# Minibinder variants against a Leeuwenhoekiella STAS/SEC14 domain-containing protein

Target, the STAS/SEC14 domain-containing protein: MLLDFSLSENSIGYIVEGTMDYKAVQELKGAILKKLEKHDSINLYLEDNNIDRFTLDAVFIAGIFPMQHKNQLNKIAMVTNRKWIHMIANFNKAVIGKDMRNFTTDRRTEAIAWIASD

Starting minibinder, 70 residues: HLSPLIKKVIRLSIKFLKEIKEYAKEKREEAGGDEDALEELREEVAFALGVFVANLLYAITQQIKEELAQ

This is the structural model for those sequences.
């Protein structure tokens, strides 16, 4: 679900609920590519709201797409209370870039402020 | 010779897979036979492995592209 973030034009917010499937990942990917038509790089706010299922193609896109666009992704906030998602985020941070931060949901405001900052 | 990207992905993947293994061990012990908890754990591990495979395939593809461009 795309968030209506008006704090920064070069930012995208997205919440994944229940099923992480091809539709969800393609919606996010499409929004990112559209923003990259107007900006050299963008910031991402990504939130896990009880992901309980995923499809293989969604996982592959989620793993490959950030690597393909690593120079076009600036700040990435991962908002979740789930340890295994933090572990995946730390792996991706190490592979693609250093400006990816994990936040618990009680620190959502901090994540939004960091994404909106320049 | 392996590219710097492939070497980096392999090194980080070894660490990541070790972390997932330890997490899975802890969660399996905590589950205590709860089948719903064990199924959730299997989904989490499958997700993590999917990410690992995707990163490795991308790194290999980039190595091949670089070699063909020479």
């Amino acid at each position: 679900m795309l968030l209506d973030f008006s704090l920064s034009e070069n930012s995208i917010g997205y919440i994944v609920e229940g099923t992480m499937d091809y539709k969800a990942v393609q919606e996010l990917k499409g929004a990112i590519l559209k923003k990259l038509e107007k900006h050299d790089s963008i910031n991402l706010y990504l939130e896990d709201n009880n992901i309980d299922r995923f499809t293989l193609d969604a996982v592959f896109i989620a793993g490959i797409f950030p690597m393909q666009h690593k120079n076009q992704l600036n700040k990435i906030a991962m908002v979740t209370n789930r340890k295994w998602i933090h572990m995946i985020a730390n792996f991706n941070k190490a592979v693609i870039g250093k400006d990816m931060r994990n936040f618990t949901t009680d620190r959502r405001t901090e994540a939004i402020a960091w994404i909106a900052s320049d | 010779h392996l590219s710097p990207l492939i070497k980096k992905v392999i090194r980080l993947s070894i660490k990541f897979l070790k972390e997932i293994k330890e997490y899975a061990k802890e969660k399996r012990e905590e589950a205590g036979g709860d089948e719903d908890a064990l199924e959730e754990l299997r989904e989490e591990v499958a997700f993590a492995l999917g990410v690992f495979v995707a990163n490795l395939l991308y790194a290999i593809t980039q190595q091949i592209k670089e070699e063909l461009a020479q």

The site is a largely hydrophobic surface formed by two helical stretches of the target, Leu56 to Gln68 and Lys83 to Val95, with Phe54 and Thr55 in an adjoining loop. Binder helix 1 lies along the second stretch, and helix 2 touches both. All structures and binding effects here are computed estimates that have not been tested experimentally.

1. If Asn55Val is made, the binder is predicted to bind about as well as the starting design. Valine keeps this helix 2 position against target Met67 and Phe91 and adds Val95, while binder Lys8 loses its hold on Val95 and binder Val51 leaves Phe91. The gain and losses may cancel. The starting sequence remains the working design.

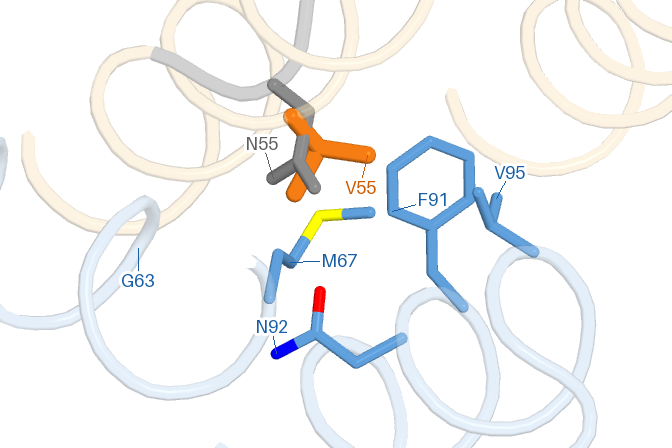
Asn55Val, with the old side chain in gray, the new one in orange, and target residues including Met67, Phe91 and Val95 in blue. Here and below, any dashes link polar atoms that lie close in one sampled model; a bond that most other predictions lack is treated as absent in the text.

2. The Ala48Met mutant is expected to bind far more strongly than the working design. Alanine on helix 2 reaches only target Ile88, whereas methionine also reaches Trp84 and Met87, so its flexible, nonpolar chain probably fills empty space. Elsewhere, binder Leu5 meets target Met67, binder Asn55 gains a hydrogen bond to the target's Gly63 backbone, and binder Ile20 loses Met87. The change is kept.

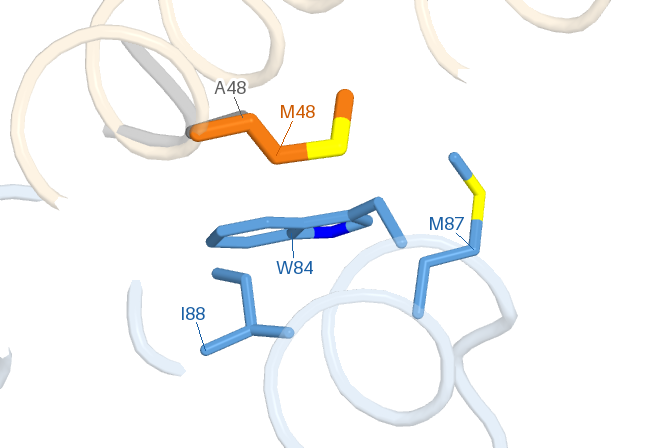
Ala48Met beside target Trp84, Met87 and Ile88.

3. A change is made to helix 1: Ser13Tyr. The predicted outcome is a decline in binding. Serine and tyrosine both only graze target Phe91, so the contacts do not explain the loss. Ser13 stays.

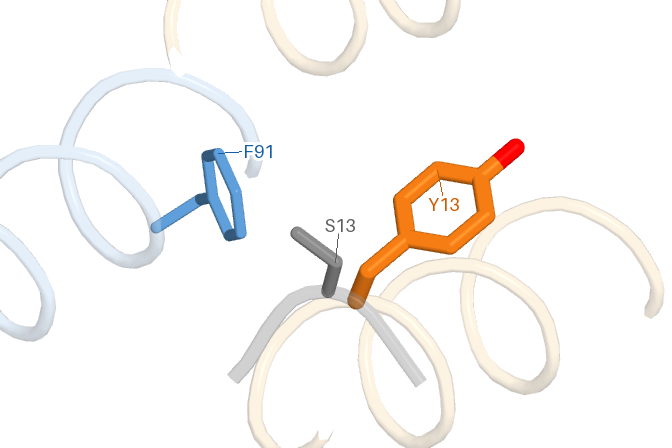
Ser13Tyr near target Phe91.

4. Predicted affinity for Ile6Val is improved. Neither side chain at this helix 1 position makes lasting contact with the target, and the interface offers no explanation. Val6 joins Met48 in the working design.

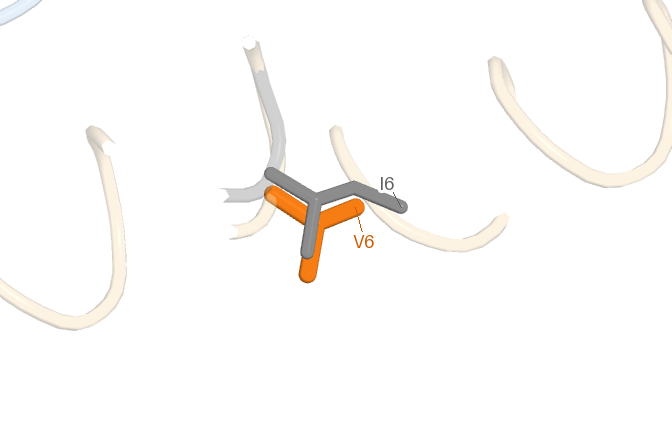
Ile6Val, with no target residue close enough to draw.

5. If Glu44Trp is made, the binder is expected to bind far worse. Glutamate on helix 2 rests against target Trp84 and hydrogen-bonds to it. Tryptophan touches target Phe54 and Trp84 without that bond, and binder Leu5 and Asn55 lose their links to target Met67 and Gly63, respectively. The bulky ring may shift how the binder sits. Glu44 stays.

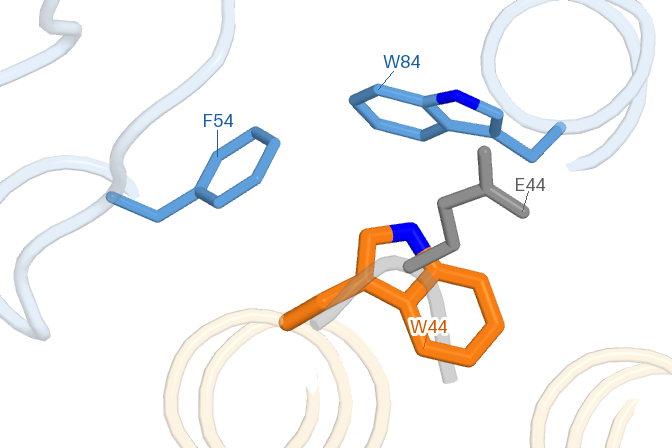
Glu44Trp with target Phe54 and Trp84.

6. The Phe52Ile mutant is predicted to bind on par with the working design. Either side chain on helix 2 merely brushes target Phe91, suggesting that the ring contributes little to the interface. Phe52 is retained.

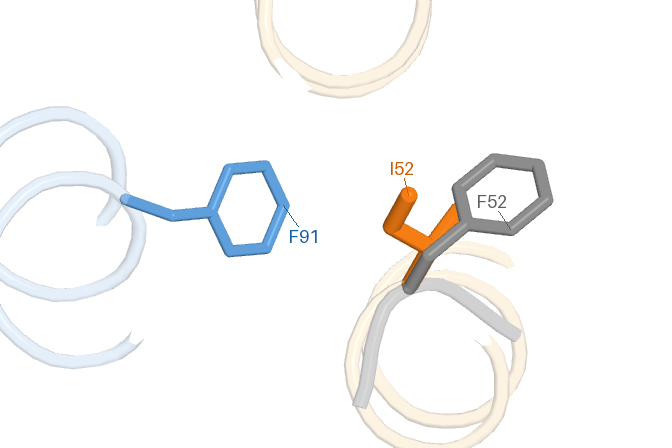
Phe52Ile near target Phe91.

7. Helix 2 receives the change Ala54Phe, and modelled binding declines. Alanine touches target Phe60, while the new ring also reaches Leu56, Val59, Gly63 and Ile64. However, binder Leu5 loses target Met67 and binder Phe47 loses target Met20. A large residue here may wedge the surfaces apart even as it adds local contacts. Ala54 stays.

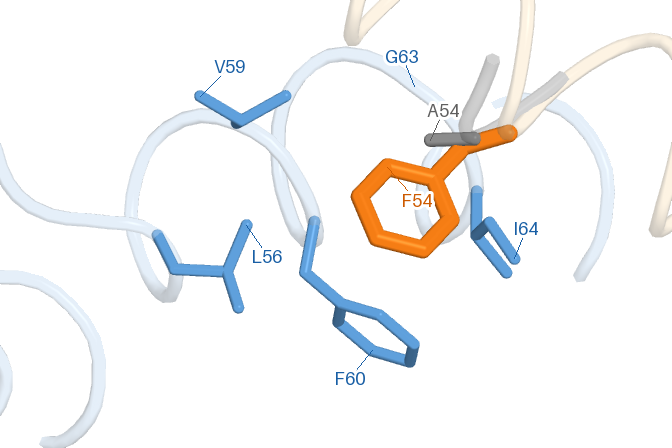
Ala54Phe among target Leu56, Val59, Phe60, Gly63 and Ile64.

8. Computed affinity for Phe16Ile is severely compromised. The phenylalanine on helix 1 lies against target Met87, Ile88 and Phe91. The mutant cannot be placed reliably on the target, so its contacts are unknown, but a short, branched side chain plausibly cannot cover the same patch. Phe16 stays.

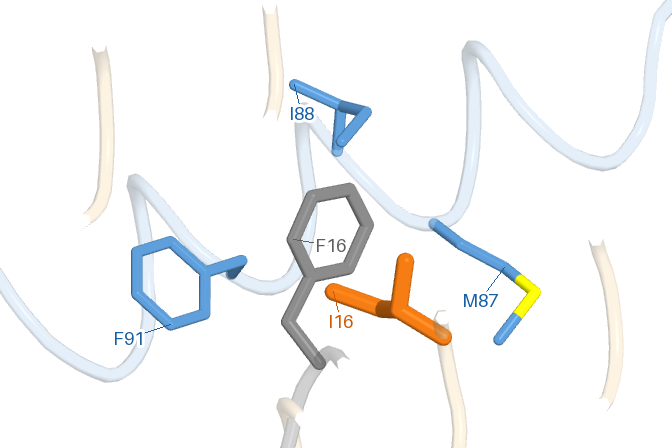
Phe16Ile with target Met87, Ile88 and Phe91.

9. If Asn55Arg is made, the binder is predicted to bind much worse. Arginine keeps asparagine's hydrogen bond to the target's Gly63 backbone and its contacts with Met67 and Phe91, and adds a bond to Asn92. Along helix 2, though, binder Val51 loses target Ile88, binder Ala54 loses target Phe60, and binder Phe47 trades target Met20 for Ala58. Since valine is tolerated here, arginine's length and charge are the likely problem. Asn55 stays.

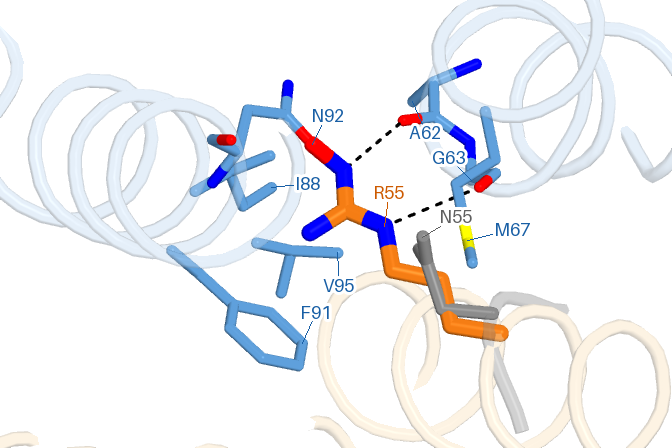
Asn55Arg among target residues including Gly63, Met67, Phe91 and Asn92.

10. The Leu57Phe mutant is expected to bind about as strongly as the working design. Leucine on helix 2 hardly reaches target Phe60, whereas phenylalanine settles against Phe60 and Ile64. The contacts do not show why this brings no benefit. Leu57 is retained.

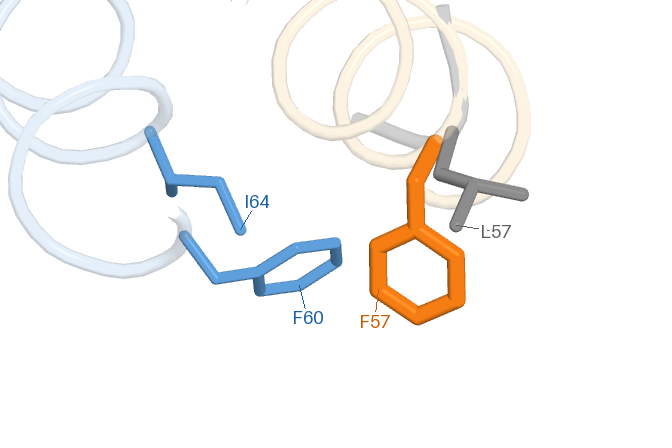
Leu57Phe beside target Phe60 and Ile64.

11. A change is made to helix 2: Phe47Glu. The computed outcome is a steep decline in binding. Phenylalanine sits among target Met20, Phe54, Val59, Trp84 and Ile88. Glutamate keeps only Phe54 and Trp84, and its new hydrogen bond to the target's Phe54 backbone probably cannot repay the cost of placing a charge in a nonpolar pocket. Binder Asn55 also loses its bond to target Gly63. Phe47 stays.

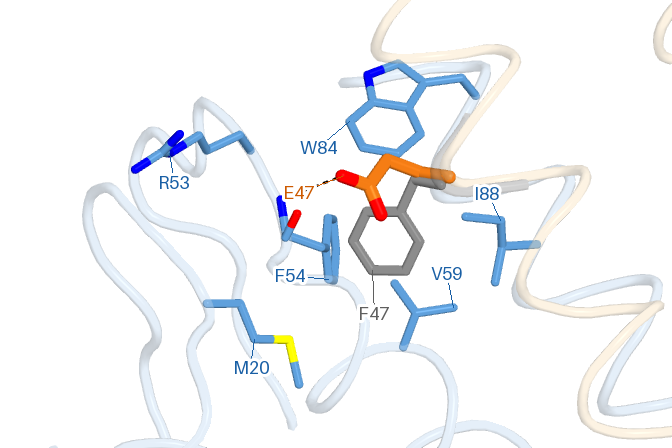
Phe47Glu among target residues including Met20, Phe54, Val59, Trp84 and Ile88.

12. Predicted affinity for Met48Phe is reduced. Both side chains touch target Trp84, Met87 and Ile88, but the rigid ring seems to displace its neighbours. Binder Phe16 loses Met87 and Ile88, and binder Val51 loses Ile88. New contacts from binder Phe16 to target Asn90 and binder Phe52 to target Phe91 apparently do not compensate. Met48 stays.

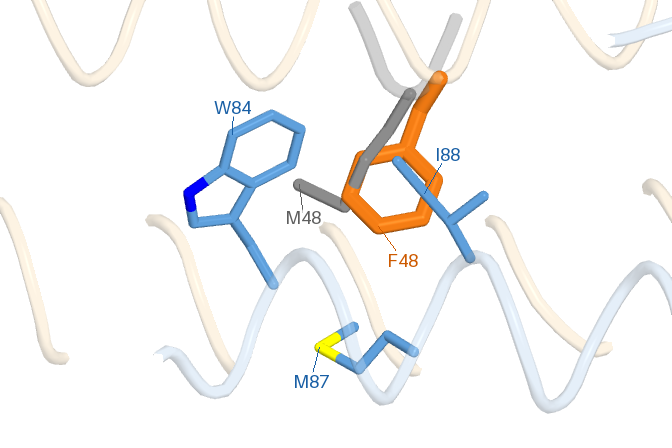
Met48Phe beside target Trp84, Met87 and Ile88.

13. If Phe16Leu is made, the binder is expected to bind worse. Leucine keeps target Phe91 but gives up Met87 and Ile88. Together with the isoleucine mutant, this suggests that the position needs the ring's reach as well as its hydrophobicity. The change is dropped.

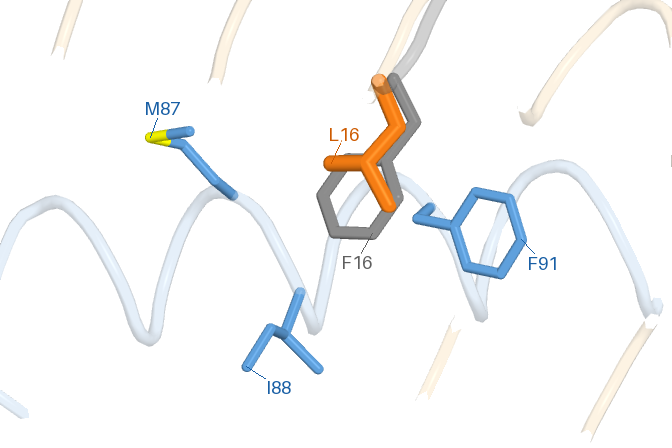
Phe16Leu with target Met87, Ile88 and Phe91.

14. The Tyr58Asp mutant is predicted to bind more weakly than the working design. Tyrosine on helix 2 covers target Ile64, Met67 and Gln68. Aspartate no longer reaches Gln68, and binder Asn55 loses Met67. A short, charged group is probably a poor partner for the nonpolar residues that remain. Tyr58 stays.

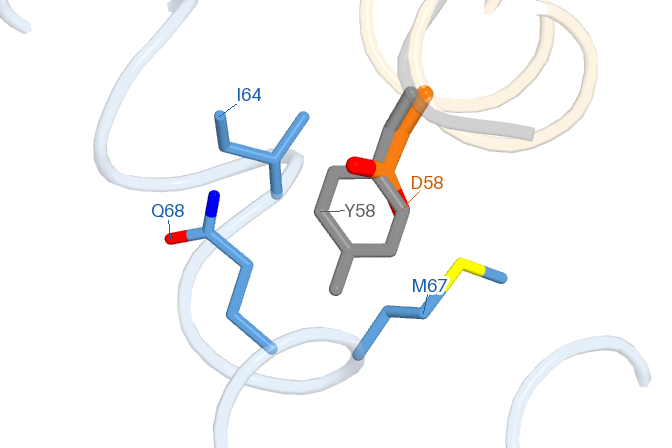
Tyr58Asp beside target Ile64, Met67 and Gln68.

15. Helix 1 receives the change Leu12Phe, and predicted binding declines. Leucine nestles against target Phe91, Ala94 and Val95, while phenylalanine loses Val95. The flat ring may match this surface less closely than a branched chain does. Leu12 stays.

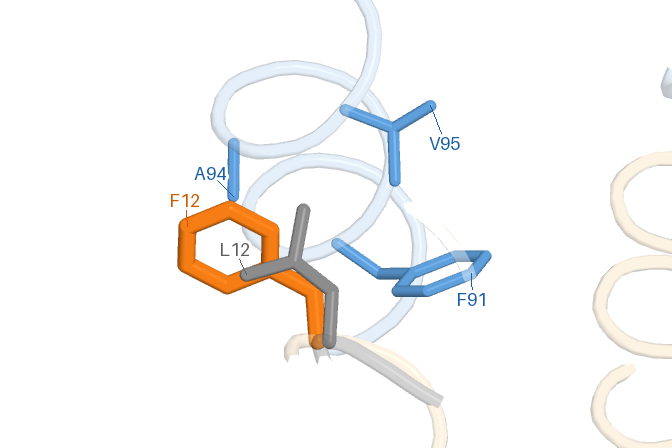
Leu12Phe with target Phe91, Ala94 and Val95.

16. Modelled affinity for Gly50Thr is improved. Glycine on helix 2 scarcely meets target Val59 and Phe60, while threonine rests against both, probably filling a small gap. Binder Phe47 gains target Leu56, and binder Val51 gains target Gly63. This apparently outweighs the loss of binder Tyr23's contact and Glu44's hydrogen bond with target Trp84, and of binder Glu26's salt bridge to target Lys83. Thr50 enters the working design.

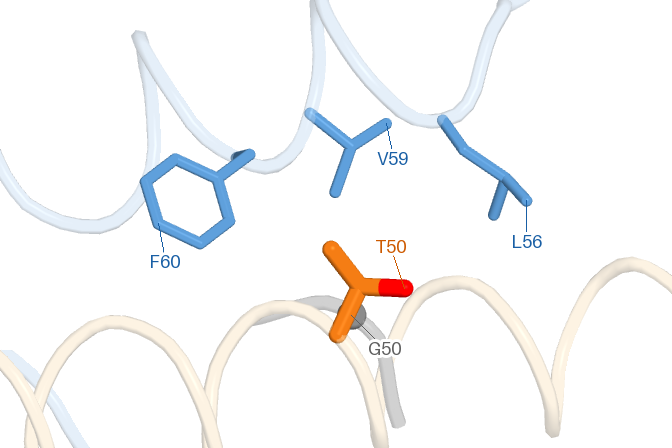
Gly50Thr beside target Leu56, Val59 and Phe60.

17. If Glu26Asp is made, the binder is predicted to bind about equally well. This helix 1 glutamate now only skims target Lys83, and the shorter aspartate has no persistent target contact. With the salt bridge already gone, there is probably little to lose. Glu26 is retained.

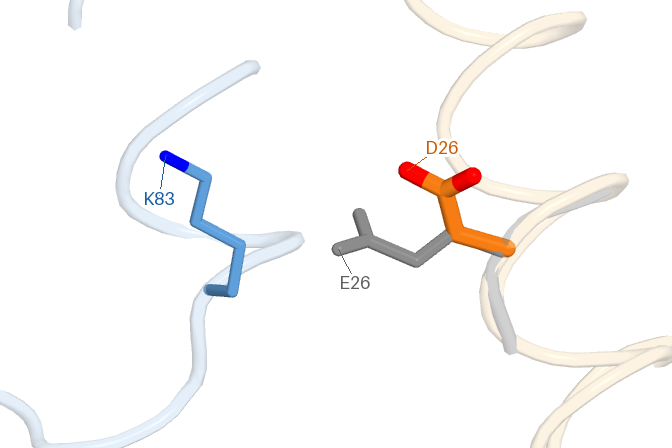
Glu26Asp near target Lys83.

The best design combines Ile6Val, Ala48Met and Gly50Thr. It is predicted to bind far better than the starting design, and its interface is modelled with confidence.

Final sequence: HLSPLVKKVIRLSIKFLKEIKEYAKEKREEAGGDEDALEELREEVAFMLTVFVANLLYAITQQIKEELAQ

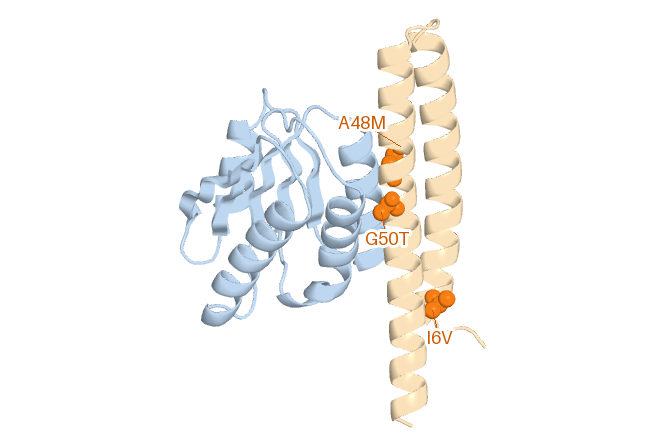
The final complex, with the target in pale blue, the binder in pale orange and the side chains that differ from the start as orange spheres.

Against this target, the predictions favor hydrophobic side chains sized to fit their sites. On binder helix 1, these are Leu12 against target Phe91, Ala94 and Val95, and the aromatic Phe16 across target Met87, Ile88 and Phe91. On helix 2, they are Phe47 in the pocket by target Phe54 and Trp84, a flexible Met48 over target Trp84, Met87 and Ile88, and Tyr58 over target Met67. Facing target Phe60, modest side chains do best: threonine over glycine at binder position 50, and alanine over phenylalanine at 54. Valine is preferred at binder position 6 for no evident reason, while 26, 52 and 57 tolerate the changes tried.

The predictions disfavor charge at binder positions 47, 55 and 58, aliphatic replacements at 16, and aromatic bulk at 12, 13, 44, 48 and 54. Added contacts or hydrogen bonds at one position need to be weighed against the hydrophobic packing that its neighbours lose.